# Mutations in a nanobody designed against P30636

## The starting design

The starting design was a 120-residue nanobody (VHH) modelled against strands and adjoining loops of its target, the protein with UniProt accession P30636. All structures and binding effects described here were predicted by computation, and none was measured in the laboratory.

Target sequence: MSKKLKPFEILEDSCASVCIWLNGEPTAISNRAENLWNKAKYRVATDGAVNEILKRKSFVEWPHIICGDFDSINKQIDTKNAKVVHLPDQDYTDLSKSVQWCLEQKTLTSWEFENIVVLGGLNGRFDHTMSTLSSLIRFVDSQTPVIVLDSRNLVLAVPTGDSNLDVNLEMTTKMCGIIPIVQKETIVSSIGLKYEMENLALEFGKLISTSNEVTTSQVFLKSSSSLIFSIELENWVYKLDSL

Starting nanobody: EVQLVESGGGLVQPGRSLTLSCAASGFTFSDYYYGWYRQAPGKQRELVAAIWEKGKSYTDSVRGRFTISRDNAKNSIYLQMNSLRPEDTALYYCARYTSGIWVAQGFDYWGQGTQVTVSS

Predicted complex (target, then binder):
Amino acid sequence: MSKKLKPFEILEDSCASVCIWLNGEPTAISNRAENLWNKAKYRVATDGAVNEILKRKSFVEWPHIICGDFDSINKQIDTKNAKVVHLPDQDYTDLSKSVQWCLEQKTLTSWEFENIVVLGGLNGRFDHTMSTLSSLIRFVDSQTPVIVLDSRNLVLAVPTGDSNLDVNLEMTTKMCGIIPIVQKETIVSSIGLKYEMENLALEFGKLISTSNEVTTSQVFLKSSSSLIFSIELENWVYKLDSL
Amino acid sequence: EVQLVESGGGLVQPGRSLTLSCAASGFTFSDYYYGWYRQAPGKQRELVAAIWEKGKSYTDSVRGRFTISRDNAKNSIYLQMNSLRPEDTALYYCARYTSGIWVAQGFDYWGQGTQVTVSS
Repeated sequence: MSKKLKPFEILEDSCASVCIWLNGEPTAISNRAENLWNKAKYRVATDGAVNEILKRKSFVEWPHIICGDFDSINKQIDTKNAKVVHLPDQDYTDLSKSVQWCLEQKTLTSWEFENIVVLGGLNGRFDHTMSTLSSLIRFVDSQTPVIVLDSRNLVLAVPTGDSNLDVNLEMTTKMCGIIPIVQKETIVSSIGLKYEMENLALEFGKLISTSNEVTTSQVFLKSSSSLIFSIELENWVYKLDSL
Repeated sequence: EVQLVESGGGLVQPGRSLTLSCAASGFTFSDYYYGWYRQAPGKQRELVAAIWEKGKSYTDSVRGRFTISRDNAKNSIYLQMNSLRPEDTALYYCARYTSGIWVAQGFDYWGQGTQVTVSS
């Protein structure tokens, strides 16, 4: 069964999204990310993100939800009118817990949204970046897509089997990577890439596809295991926004 | 001494076929991976095809027309080029990857090249 992946829908004005703001590095947040946050149907901040949001209070809306274990941040959090959600499990990352909580809201509180977009998690401590990728793989089969975005990158997981990936060519430099992060050999075939793969064995530590390039707005991937797909966003759009 | 020697280039009419060969010596052939690159006048060198432990990669403009293969017994790499077009005109290089190195730009040795010219 072919799965349709539409990660650029998060950038459309009509898309209803949950936006999660992690404890990301300040350089990972751009004007595009601030706009995504502000237009999100539901805004969820982890407890470590609150100080960064406060620094940007003239540009970003206050969260609807502040969540976390509240052990790893200054105890001077002013939550204002945001709902506080305690996610105390120390065995899971902030990202995994917040994504899981958001997905549960579809059934428990009748939240309606089409995507979860995550700001942060690709910069700062490198082990947190690896944890972000692990979380994407953990949720790869969710009916609600999880997409991570920073100033230059859009990143998602691609499931086992056949996938068709919609790419908005005007929003990207087209430079992309196909990363076999699951700990086993991953056989990949593709249509719509500059460097096509024909039953190519990818494996982290052996062969990965970086500096590839999308050539069409419809990219087909057949994969024997879950993959991380990354694509570089068009950078000069940020320069125009910042003028 | 590591050597990669390309042969099989020539002048052909559009729509015809050529087979390029690359003879490798001076190292254990089976320990490495290989590719074909090409460089047209005034352009940067580009990957055409690569052959890995399992599977192959091709640039999109040659997919379905070109086939890379290897013969470990003959220490040789081949590029079968079918349905040749004028834009395939270039100097074609055989290249060697070190095992575990990735992506289309990371070769450590190159041959001297063989010229392919496609014109009527």

Numbering is sequential along each chain and follows no antibody scheme. CDR2 and the neighboring framework formed the interface. Binder K54, K56, Y58 and D60 made backbone-to-backbone hydrogen bonds with target A201, E198, E196 and K194, respectively, much as paired strands do. Binder W52 rested against target L200 and L207, and binder L47 against target Y195. Salt bridges joined binder K54 to target E185, and binder E46 and D60 to target K194.

## G55L and A104L

This pair sharply reduced predicted binding relative to the start. G55 in CDR2 had grazed target E198, N199 and L200, and A104 in CDR3 had grazed target Y195. The variant could not be placed reliably. Leucine may have been too bulky at either site, but the two effects were not separated.

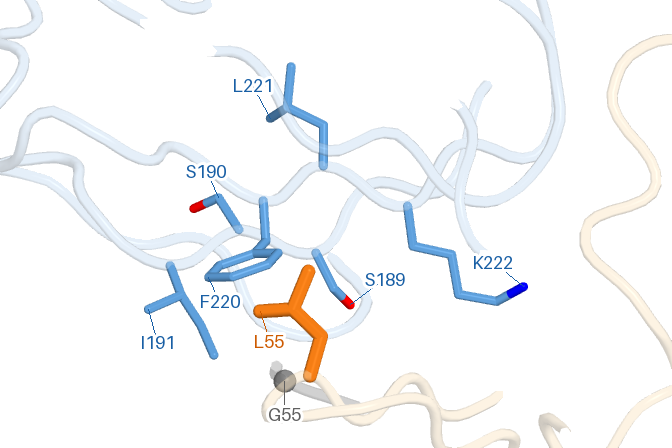
G55L near target S189, I191 and F220, with the old binder overlaid on the new pose, the old side chain gray, the new one orange and target residues blue. The close-ups each come from a single predicted structure, whose polar contacts are dashed; a bond that most other predictions lack is treated as absent in the text.

## W102E and Q105D

With these two CDR3 mutations, the variant underperformed the start in silico by a wide margin. W102 had lightly touched target L207, I208 and T210, while Q105 had no consistent partner. No dependable binding mode emerged, so the contacts could not distinguish loss of the aromatic ring from the added negative charge.

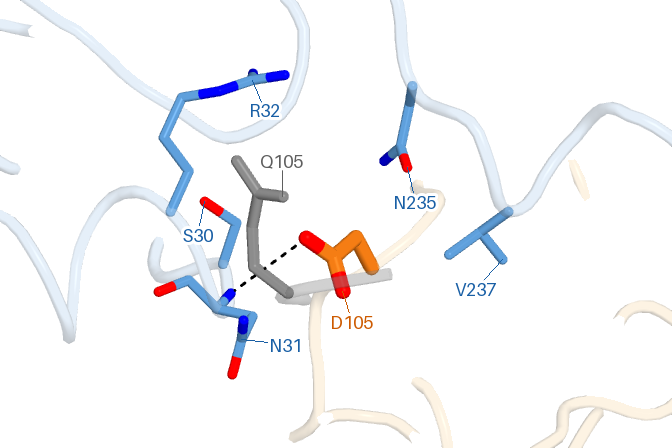
Q105D near target S30, R32 and N235, with the old binder superposed on the new pose.

## T59V and Q105E

Together, T59V and Q105E were predicted to stabilize the complex, and both were carried forward. In CDR2, T59 had hydrogen-bonded to target K194, whereas the similarly shaped but nonpolar valine packed against that lysine. Binder D60 lost its salt bridge to the same residue, and E105, like the glutamine, made no lasting contact. Packing along the lysine's hydrocarbon stem may have helped, although neither mutation was tested alone.

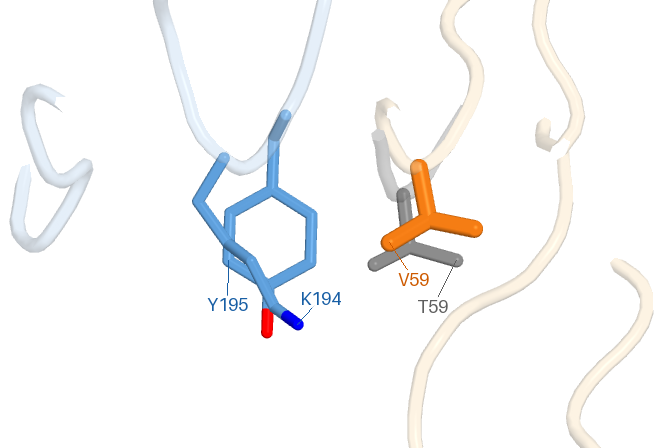
T59V beside target K194 and Y195.

## G55N and V59T

The modelled interface deteriorated severely when G55N was combined with the reversion V59T. G55 had lain at the edge of target E198 to L200, and V59 against target K194, but the variant's position was uncertain. Glycine may permit a CDR2 turn that other residues strain, though the reversion could also have contributed.

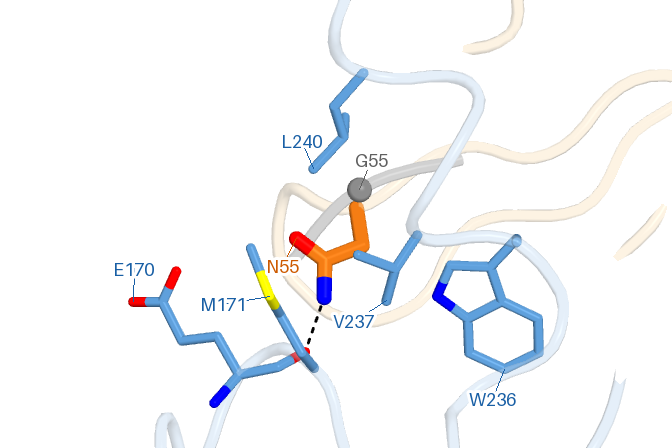
G55N near target E170, M171 and W236, with the old binder overlaid on the new pose.

## K56A

K56A was predicted to destabilize the complex greatly. The lysine's backbone had bonded to that of target E198, and the alanine variant had no reliable placement. Since alanine can make the same backbone bond, the long side chain probably mattered, through its reach or its charge beside an acidic residue.

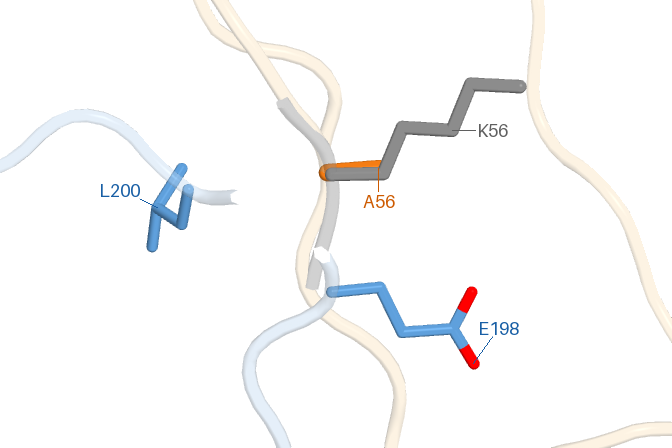
K56A with target E198 and L200.

## S57D

Predicted binding fell steeply with S57D. This CDR2 serine had only brushed target E196 and L200, and the variant gave no trustworthy contacts. A carboxylate would plausibly be unwelcome between a glutamate and a nonpolar leucine.

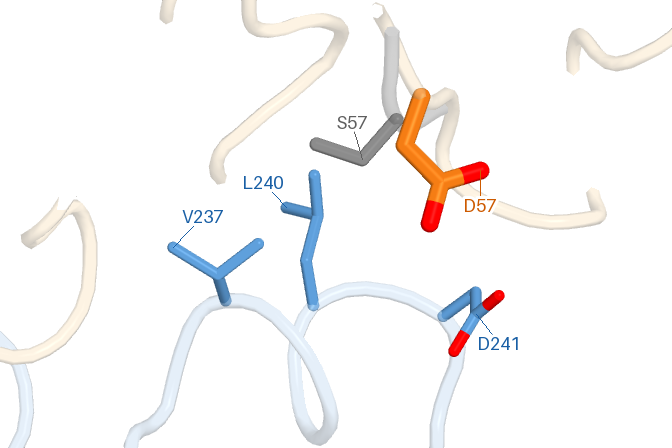
S57D near target V237, L240 and D241, with the old binder aligned to the new pose.

## V59T and G100A

The variant carrying V59T and G100A heavily underperformed the best design so far in silico. V59 had leaned on target K194, and G100 in CDR3 had skimmed target K206 and L207. The new pose was too uncertain to interpret. An added methyl group might restrict CDR3, but its effect was confounded with the reversion.

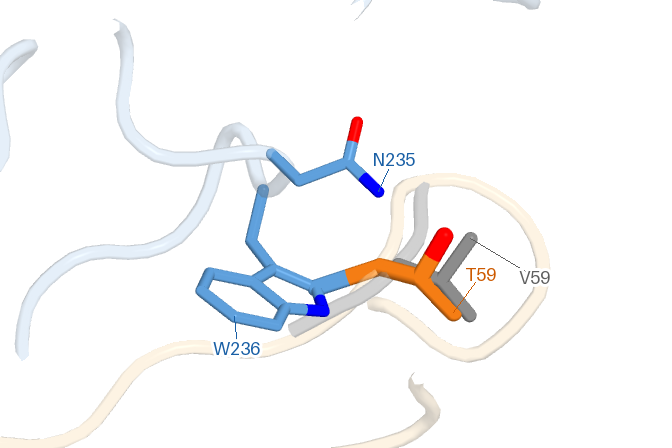
V59T near target N235 and W236, with the old binder superposed on the new pose.

## Y58D

Y58D caused a large deterioration of the modelled interface. The tyrosine had paired its backbone with target E196 and packed against target E198, whereas the variant found no convincing fit. Aspartate removed the ring and was probably repelled by both glutamates.

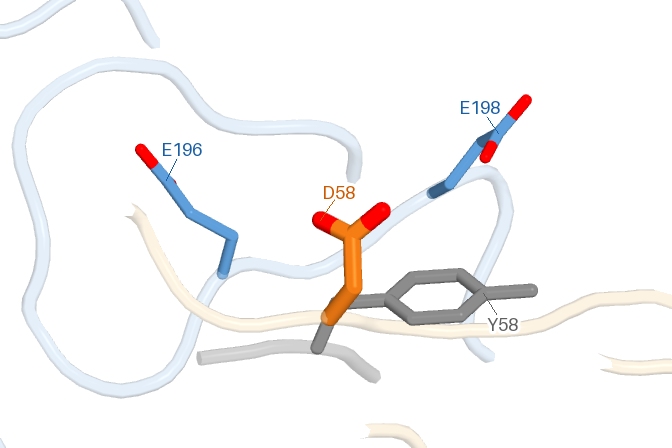
Y58D with target E196 and E198.

## S57L

S57L greatly improved predicted binding and joined T59V and Q105E in the best design so far. Where serine had made only glancing contacts, leucine packed against target Y195, although binder Y58 lost its packing with target E198. Covering the aromatic ring with a nonpolar side chain likely outweighed that loss, a reading consistent with the poor result for aspartate here.

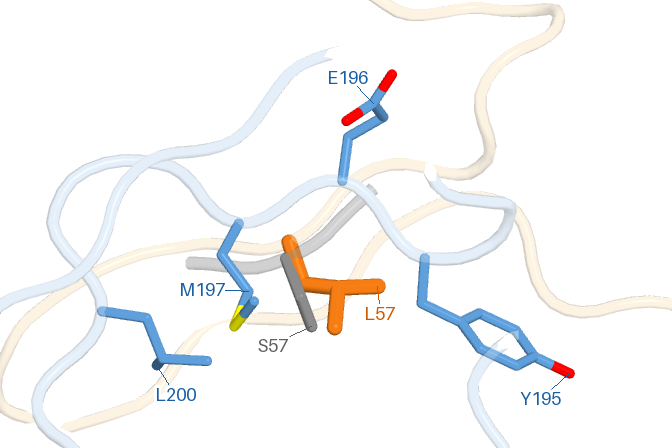
S57L among target Y195, E196, M197 and L200.

## W102D

Predicted binding was essentially unchanged by W102D, which was not kept. By this stage, W102 lay against target Y195, M197, L200, L207, I208 and S209 and hydrogen-bonded to the backbone of target T210. Aspartate kept that bond and exchanged the broad packing for contact and another hydrogen bond with T210. Meanwhile, binder I101 and V103 gained backbone bonds to target I208, and V103 settled against target L207. These new CDR3 contacts apparently compensated for the missing ring.

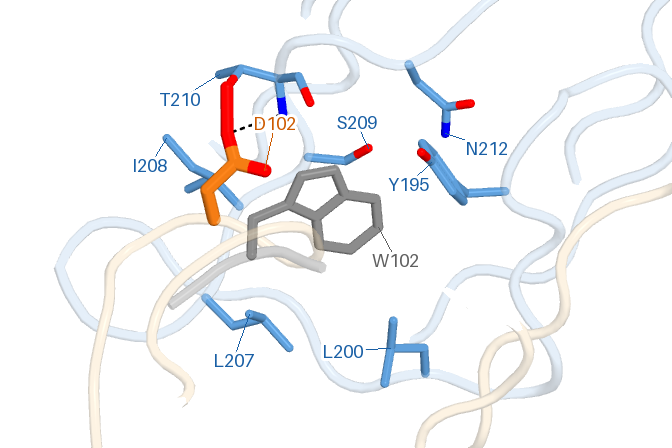
W102D among target Y195, L200, L207, I208 and T210.

## L57W

L57W was predicted to destabilize the complex strongly, so leucine stayed. Its packing against target Y195 gave way to a poorly defined pose. Tryptophan is also hydrophobic, which suggests that size or shape limited what this position could accept.

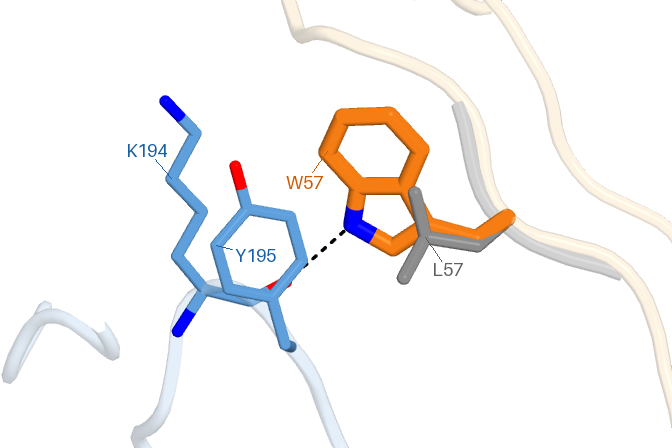
L57W near target K194 and Y195, with the old binder overlaid on the new pose.

## W52Y

The W52Y variant outperformed the best design so far in silico and replaced it. Tyrosine rested on target L200 and L207, just as tryptophan had. The smaller ring may have fitted these leucines more comfortably, but the contacts alone did not explain the gain.

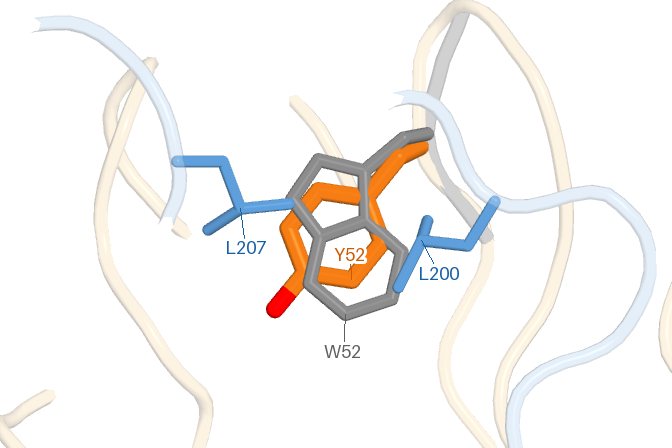
W52Y beside target L200 and L207.

## K56M

K56M slightly reduced predicted binding and was not retained. Methionine preserved the backbone bond to target E198 and added packing there. Binder D60 shifted its packing from target K194 to E196, and binder W102 gained packing with target L200 and T210. Set against the much larger loss with alanine in an earlier background, this suggests that side-chain length mattered most and positive charge added a little.

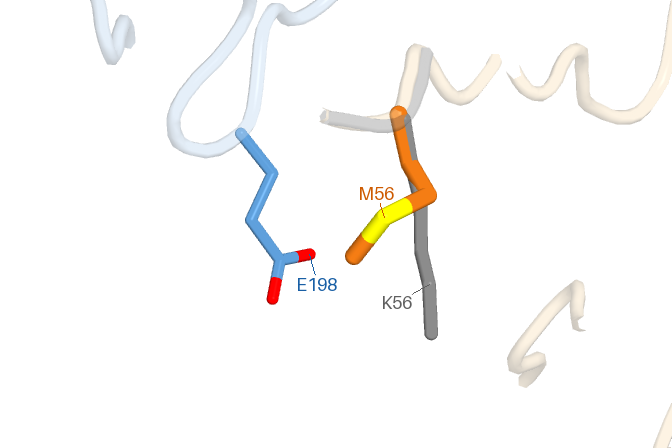
K56M beside target E198.

## K54N and V103M

The modelled interface deteriorated with K54N and V103M, and neither was carried forward. N54 kept the backbone bond to target A201 but lost the lysine's salt bridge to target E185 and its packing on both residues. V103 had touched target Y195, whereas M103 had no steady partner. New contacts from binder V59, G100 and W102 to target Y195, K206 and L200, respectively, did not appear to compensate. Either mutation could have been responsible.

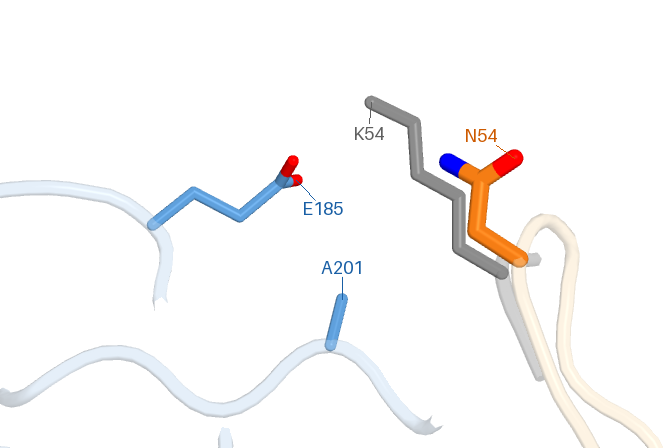
K54N with target E185 and A201.

## The design carrying W52Y, S57L, T59V and Q105E

The best design overall combined these four mutations. It far outperformed the start in silico, and its interface was predicted with confidence.

Final nanobody: EVQLVESGGGLVQPGRSLTLSCAASGFTFSDYYYGWYRQAPGKQRELVAAIYEKGKLYVDSVRGRFTISRDNAKNSIYLQMNSLRPEDTALYYCARYTSGIWVAEGFDYWGQGTQVTVSS

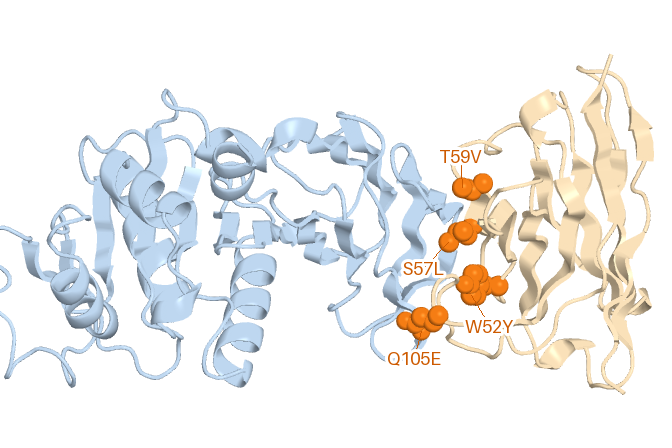
The whole final complex, with the target pale blue, the binder pale orange and the side chains changed from the start as orange spheres.

## What the predictions favor

The predictions favor a binder that pairs its backbone at positions 54, 56, 58 and 60 with target A201, E198, E196 and K194 while covering the nearby nonpolar surface. In the final model, binder L47, L57, W102 and V103 gathered around target Y195, and binder Y52 covered target L200 and L207. The clearest preferences were for a medium-sized aliphatic residue at binder position 57, tyrosine over tryptophan at 52, and a long side chain, preferably lysine, at 56. Position 102 accepted either tryptophan or aspartate, with different CDR3 contacts.

Support for binder K54 opposite target E185, for V59 with E105, for V103 and for the glycines at 55 and 100 was less direct, because it came from paired mutations. The predictions argue against aspartate at 57 or 58 near the target's glutamates, a residue as bulky as tryptophan at 57, and one as short as alanine at 56.